Researcher: The target is an acyl dehydratase from Albimonas: MTDLRPPVWFEDLTPGTVIKTAGATMTEGQIIEFAMRWDPQPFHIDVEAAKESMFGGLAASGFHTMLTAFRLLHATNFMYPAGQGSGGMESLRWLIPVRPGDTIRMECEVTDARVLKSKPHMGVCAFHYHVYNQRDEQVMDWKASAFYLRRPENRPGNRPEGGTAAGAAAE

The starting design is a 73-residue minibinder: SNEKTFEFELEFPFDGEMKTYRFTFTARRVNRKSPDGKEEPVLEMELKAIGGPAPFEAMAEAWSLAMFLLAMS

Computed backbone of the complex, before any changes:
Amino acid sequence: MTDLRPPVWFEDLTPGTVIKTAGATMTEGQIIEFAMRWDPQPFHIDVEAAKESMFGGLAASGFHTMLTAFRLLHATNFMYPAGQGSGGMESLRWLIPVRPGDTIRMECEVTDARVLKSKPHMGVCAFHYHVYNQRDEQVMDWKASAFYLRRPENRPGNRPEGGTAAGAAAE
Amino acid sequence: SNEKTFEFELEFPFDGEMKTYRFTFTARRVNRKSPDGKEEPVLEMELKAIGGPAPFEAMAEAWSLAMFLLAMS
């Protein structure tokens, strides 16, 4: 059986790696429905009130945009099997409103990767997430990290050669 | 001015303890050129966790509070 989405381990997420997603169109109905459930600000649910708001018109909740982009990223299988949860978020920027009919896509950049001293079977990867619209304008970005397991053969005490990385490495 | 900044703290549970998370939120009006060459005023906003990263749930609550503070300003 051919696996078209190979497993992703800590060692595959090197700084400078960029993961690109497909696009998704955000409709007025989706924007209102999401916001009515999860972020019921007038400028996300009431087209008339939104015209007089600081956004100058109906805009998608920032959470809706973020979660939509993150769902697109999951289609790349970037968390399986090694993803071990969040290391937290450092920053979040909302740069351009997402309007009904806009199509968004994401580019996820690995900015740092390091093995955890206290848990050397895994590392932490830092990501910078960039969300773009159909005009290639950056509408949103955020910085966050996640923990990833190392490949089984690279974990302390699990090496096939019987040695440590420093003592057994052929390279 | 074209820029507003709020600093605030939120208490949020983590590992069975209430932890304090600190944030700065900045909103700034800027003129940006779109790809078609038009200059348009936009509101750029940044929420930043101070002293280290915060859980997503704390960031989401902080963002909601920041939007409320901005609307009231």
């Amino acid at each position: 059986m051919t696996d078209l989405r190979p497993p992703v381990w800590f060692e595959d997420l090197t700084p400078g790696t960029v993961i690109k997603t497909a696009g998704a169109t955000m409709t007025e109905g989706q924007i209102i429905e999401f916001a009515m459930r999860w972020d019921p600000q007038p400028f996300h649910i009431d087209v008339e009130a939104a015209k007089e708001s600081m956004f100058g018109g109906l805009a998608a909740s920032g959470f809706h945009t973020m979660l939509t982009a993150f769902r697109l990223l999951h289609a790349t299988n970037f968390m399986y099997p090694a993803g071990q949860g969040s290391g937290g978020m450092e920053s979040l920027r909302w740069l351009i409103p997402v309007r009904p009919g806009d199509t968004i896509r994401m580019e996820c950049e690995v900015t740092d990767a390091r093995v955890l001293k206290s848990k050397p079977h895994m590392g932490v990867c830092a990501f910078h997430y960039h969300v773009y619209n159909q005009r290639d304008e950056q509408v949103m970005d955020w910085k966050a990290s996640a923990f990833y397991l190392r490949r089984p053969e690279n974990r302390p005490g699990n090496r096939p050669e019987g040695g440590t990385a420093a003592g057994a490495a052929a390279e | 001015s074209n820029e507003k900044t709020f600093e605030f703290e939120l208490e949020f549970p983590f590992d069975g303890e209430m932890k304090t998370y600190r944030f700065t939120f900045t909103a700034r009006r800027v003129n940006r050129k779109s790809p078609d060459g038009k200059e348009e005023p936009v509101l750029e906003m940044e929420l930043k966790a101070i002293g280290g990263p915060a859980p997503f749930e704390a960031m989401a609550e902080a963002w909601s509070l920041a939007m409320f503070l901005l609307a009231m300003s």

Where do they meet?

Modeller: The structures, and the verdicts on binding drawn from them, are computed rather than measured. The binder's third strand pairs with a target strand: binder Met45, Leu47 and Ala49 form backbone hydrogen bonds with target Trp94, Leu92 and Glu90, and binder loop residue Ala54 adds another with Met89. Alongside, the binder's helix covers a hydrophobic target surface that includes Phe63, Met66 and Met89.

Researcher: What does E44D+E46Q+L70A do?

Modeller: It ranks worse. On the binder's pairing strand, Asp44 trades contact with target Leu95 for a salt bridge to Arg93, while Gln46 still lies against that arginine. In the helix, Ala70 loses target Met54. Binder Arg28 also approaches Arg93, a possible repulsion. No single cause stands out, and the starting design remains the baseline.

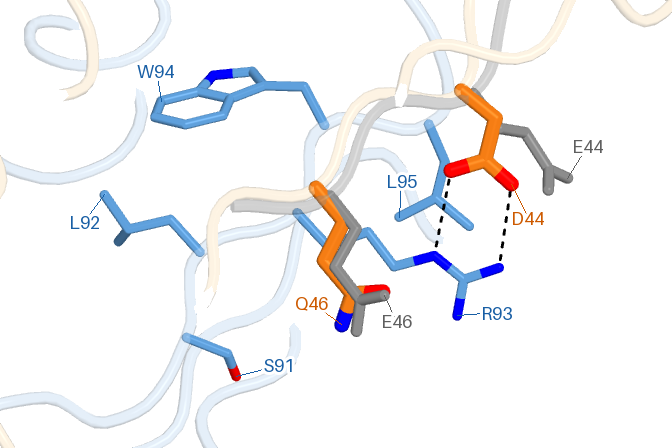
E44D+E46Q beside target Ser91 to Leu95, with old side chains gray, new ones orange and target residues blue. Each close-up shows one of several predicted models, with close polar atoms joined by dashes; the discussion ignores those that don't recur across predictions.

Researcher: And M18P+M45F+F56E?

Modeller: That is predicted to impair binding severely, leaving no reliable placement for the binder. Previously, Met45 touched target Phe55 and Trp94, and helix residue Phe56 touched target Met66 and Met89. A charge on that greasy surface could be costly, and proline could disrupt the second strand, where Met18 had no lasting target contact.

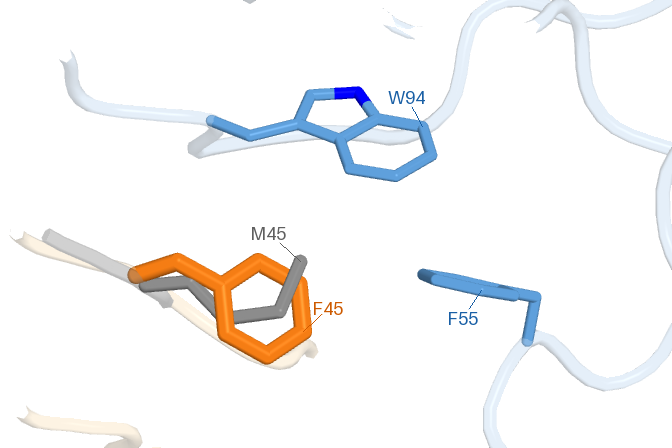
M45F near target Phe55 and Trp94, with the variant superimposed on the earlier pose.

Researcher: How does M45Q+W63H fare?

Modeller: The modelled interaction gets stronger, and this becomes the baseline. Gln45 keeps its backbone bond and contact with target Trp94 but leaves Phe55. In the helix, the smaller His63 retains target Phe63 and Trp94 while releasing Leu92. Binder Glu40 gains a salt bridge to target Arg99 and binder Val42 meets Pro97, although binder Arg32 nears the like-charged Arg135. The binder may settle differently, but neither replacement can be credited alone.

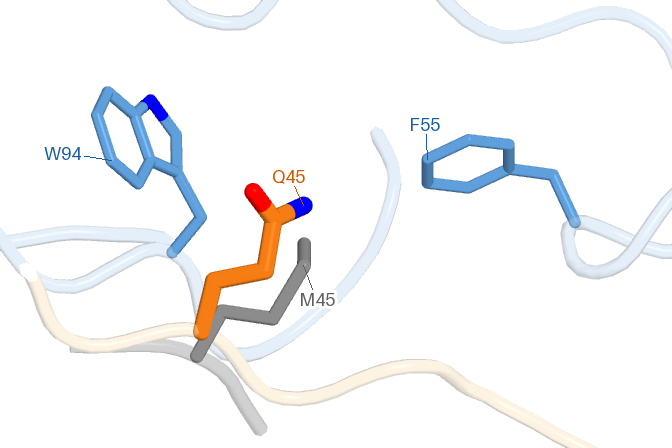
M45Q beside target Phe55 and Trp94.

Researcher: What about K38E+Q45E?

Modeller: It ranks about the same, so the baseline stays. Position 38, on the third strand, has no persistent target contact with either charge. Glu45 meets target Trp94 as glutamine does, suggesting that a similarly shaped acid is tolerated.

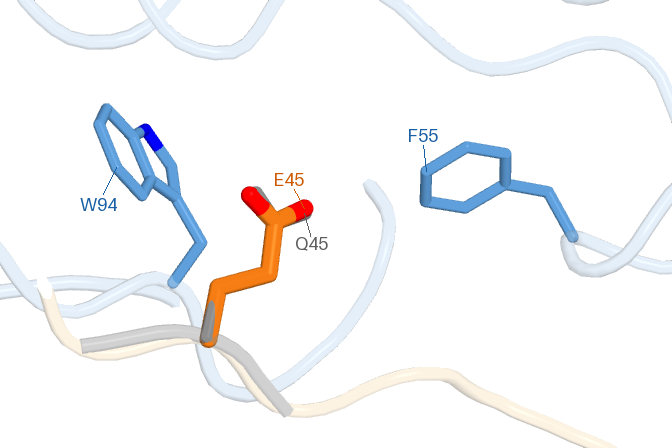
Q45E with target Phe55 and Trp94.

Researcher: What happens with E40Y+Q45Y?

Modeller: The pair is computed to be unfavorable. Tyr45 keeps target Trp94 and reaches Phe55, while binder Met67 regains target Phe43 and Phe55. However, Tyr40, on the third strand, exchanges the Arg99 salt bridge for a hydrogen bond to target Glu137, which loses its own bridge to binder Arg32. The lost charge pairs may outweigh the added hydrophobic contact.

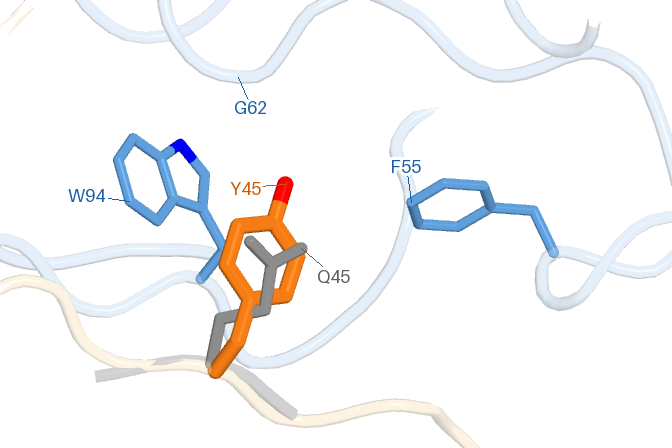
Q45Y among target Phe55, Gly62 and Trp94.

Researcher: And M59F by itself?

Modeller: Predicted binding is essentially unchanged, and it is not kept. Helix residue Met59 already rests against target Met89, Ser91 and Leu92. The ring retains these and adds Glu90, to no evident benefit.

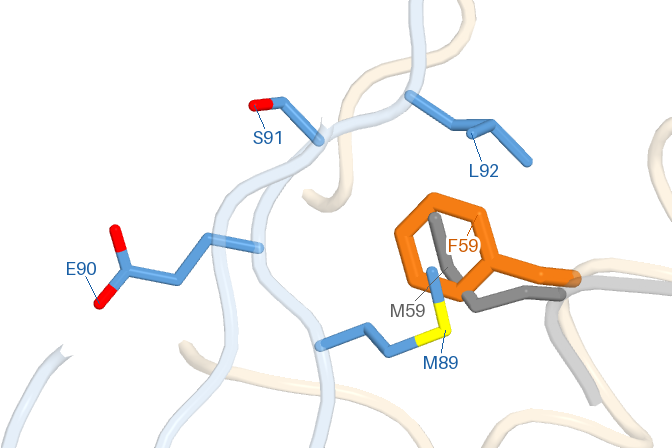
M59F against target Met89, Glu90, Ser91 and Leu92.

Researcher: What comes of R29Y+L47K?

Modeller: It ranks far worse, and the complex cannot be modelled with confidence. Arg29, on the second strand, had no regular target partner, whereas Leu47 shared a backbone bond with target Leu92. Lysine could make that bond too, so I suspect its charge is poorly accommodated, though Tyr29 may contribute.

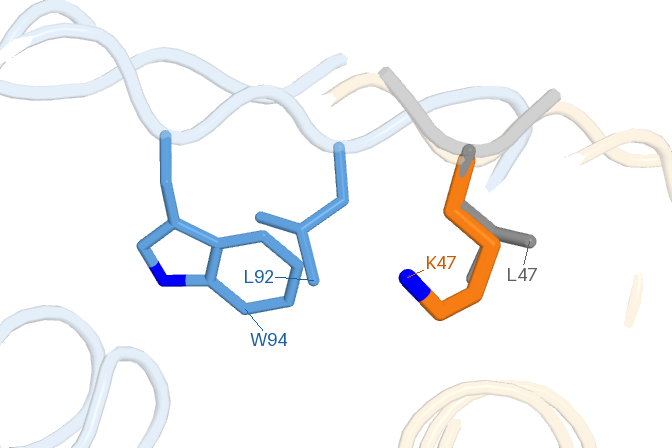
L47K near target Leu92 and Trp94.

Researcher: How about E44Q+F56K+S64L?

Modeller: The modelled interaction gets weaker. Gln44 preserves contact with target Leu95, and Leu64 in the helix grazes target Asp39 and Gln41, where serine made no lasting contact. In the baseline, Phe56 touches target Phe63, Met66 and Met89, but Lys56 retains only Met89. Poorer coverage of that hydrophobic patch is a plausible cause.

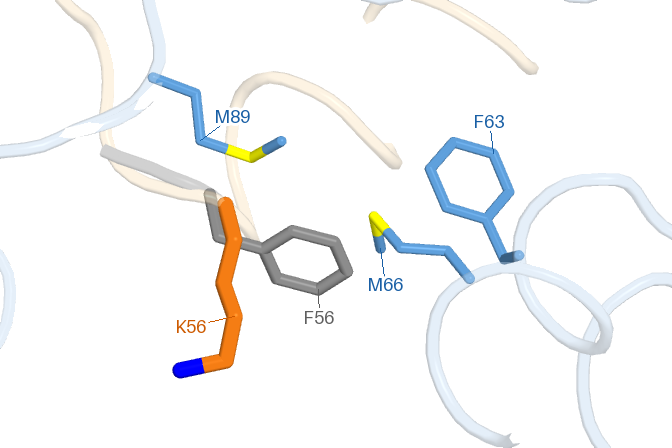
F56K facing target Phe63, Met66 and Met89.

Researcher: What does A49N do?

Modeller: It is predicted to impair binding. The backbone bond to target Glu90 survives, but alanine's close fit against that residue is lost. This strand position may suit a small side chain better than a larger polar one.

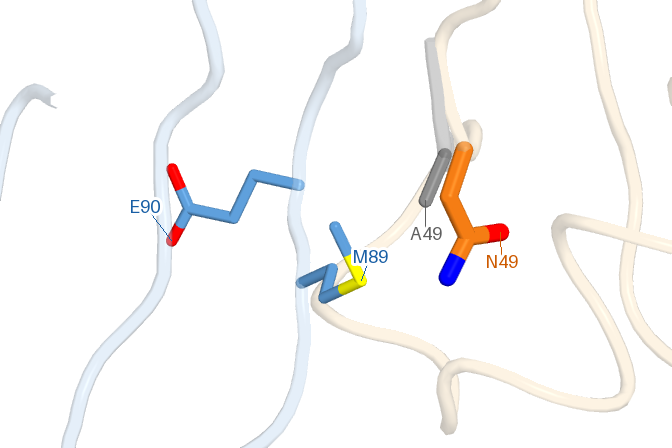
A49N beside target Met89 and Glu90.

Researcher: And Q45L+F56I+L70V?

Modeller: This variant ranks worse. Leu45 holds target Trp94 as before, but Ile56 loses target Phe63, and Val70 gives up a faint contact with target Met54. Binder Glu40 and Leu43 also lose target Arg99 and Phe55, respectively. New contacts with target Glu137 and Ser91 apparently do not compensate.

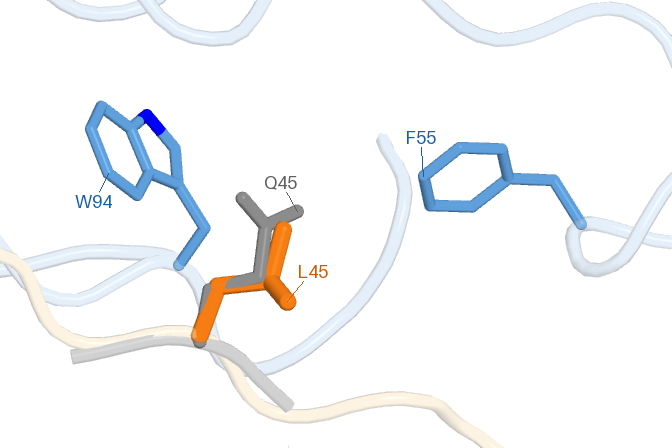
Q45L near target Phe55 and Trp94.

Researcher: What is the effect of E46R?

Modeller: It is computed to be unfavorable. Both the old and new side chains lie against target Arg93, so the contacts alone do not explain it. Replacing a negative charge with a positive one beside an arginine is a likely penalty.

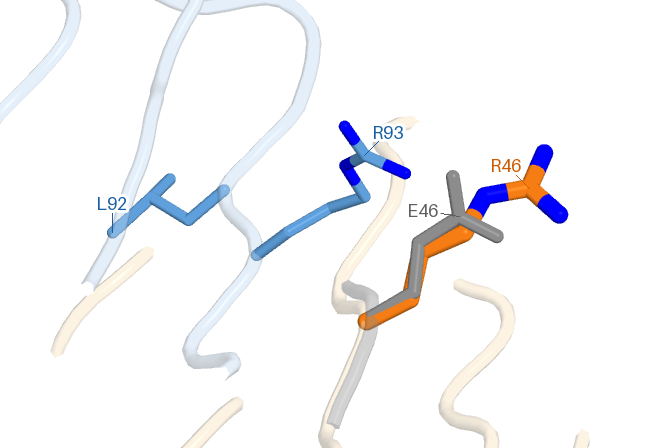
E46R alongside target Leu92 and Arg93.

Researcher: What about A60Y?

Modeller: It is predicted to improve binding and joins the baseline. Alanine in this helix position touches only target Phe63. Tyrosine keeps that contact and hydrogen-bonds to the backbone of target Trp38, while binder Met67 picks up target Met54. The gain belongs to this replacement, probably because its ring suits the aromatic surroundings and carries a hydroxyl within reach of a polar partner.

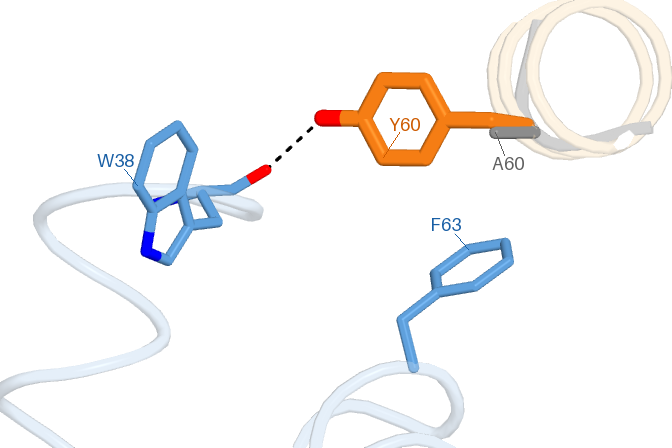
A60Y with target Trp38 and Phe63.

Researcher: How does K48L+F56L compare?

Modeller: It is computed to be roughly neutral and is not carried forward. On the pairing strand, Lys48 only brushes target Glu90 and Ser91, whereas leucine settles against Ser91. Leu56 keeps target Phe63, Met66 and Met89, suggesting that covering the patch matters more than having a ring.

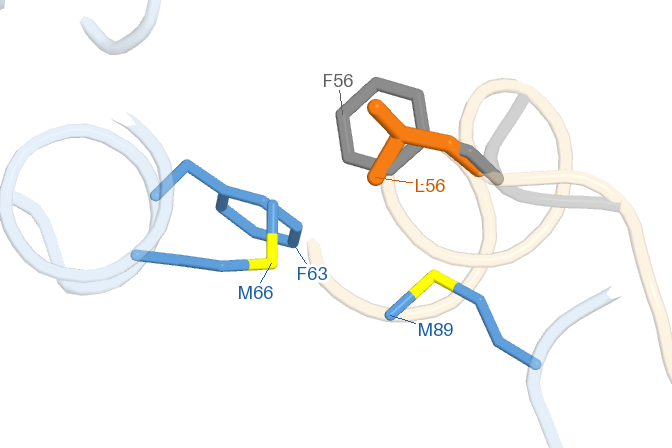
F56L facing target Phe63, Met66 and Met89.

Researcher: And A54L?

Modeller: The modelled interaction gets much weaker. The loop's backbone bond to target Met89 remains, but binder Met59 loses target Ser91 and binder Met67 loses Met54. Extra bulk in the loop may shift the helix that follows, although these modest changes do not fully explain so large a drop.

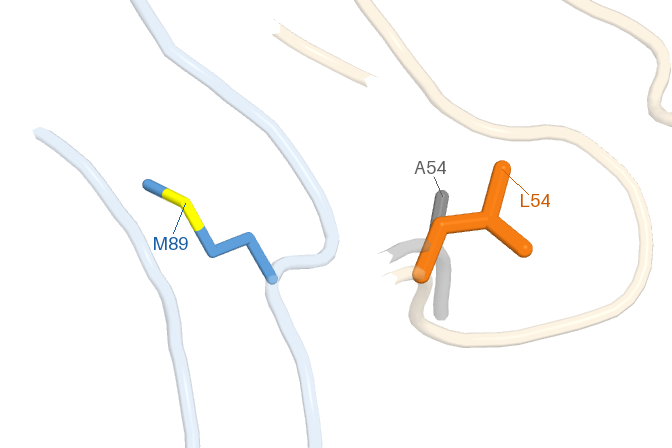
A54L next to target Met89.

Researcher: What happens with E44R+S64L+F68R?

Modeller: The combination is computed to be favorable and becomes the baseline. Arg44 keeps glutamate's contact with target Leu95 and adds a hydrogen bond to its backbone. Leu64 skims target Asp39, helix position 68 has no stable target contact before or after, and binder Met67 loses Met54. The new bond is an appealing explanation, but Arg44 is never tested alone.

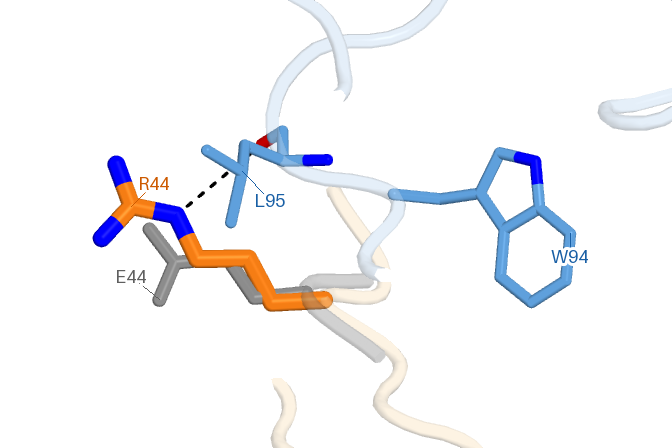
E44R beside target Trp94 and Leu95.

Researcher: Which design is best overall?

Modeller: The one carrying E44R+M45Q+A60Y+W63H+S64L+F68R, which ranks far better than the start and has a confidently predicted interface. Its sequence is: SNEKTFEFELEFPFDGEMKTYRFTFTARRVNRKSPDGKEEPVLRQELKAIGGPAPFEAMYEAHLLAMRLLAMS

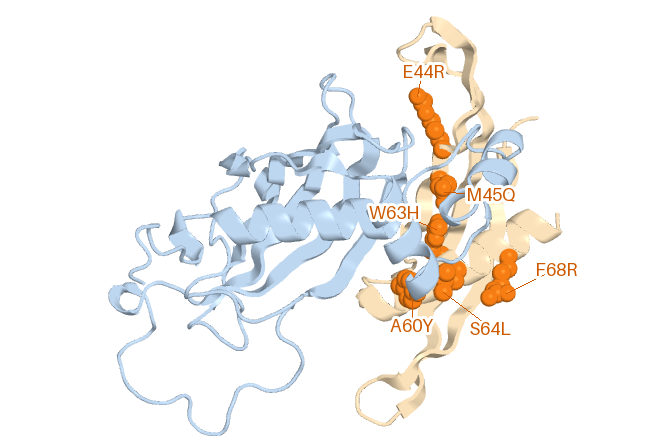
The final complex, with the target pale blue, the binder pale orange and side chains that differ from the start as orange spheres.

Researcher: So what does this target want from a binder?

Modeller: The predictions favor backbone pairing through binder positions 45, 47, 49 and 54, with small alanines at 49 and 54 and glutamate rather than arginine at 46, beside target Arg93. On the helix, they favor tyrosine at 60, reaching target Trp38, and accept methionine or phenylalanine at 59.

Less certainly, since these come from combined replacements, they favor phenylalanine or leucine at 56, leucine at 47, glutamine or glutamate at 45 together with histidine at 63, arginine at 44, and glutamate at 40 to pair with target Arg99. They argue against bulk at 54, and probably against charge at 47 or 56.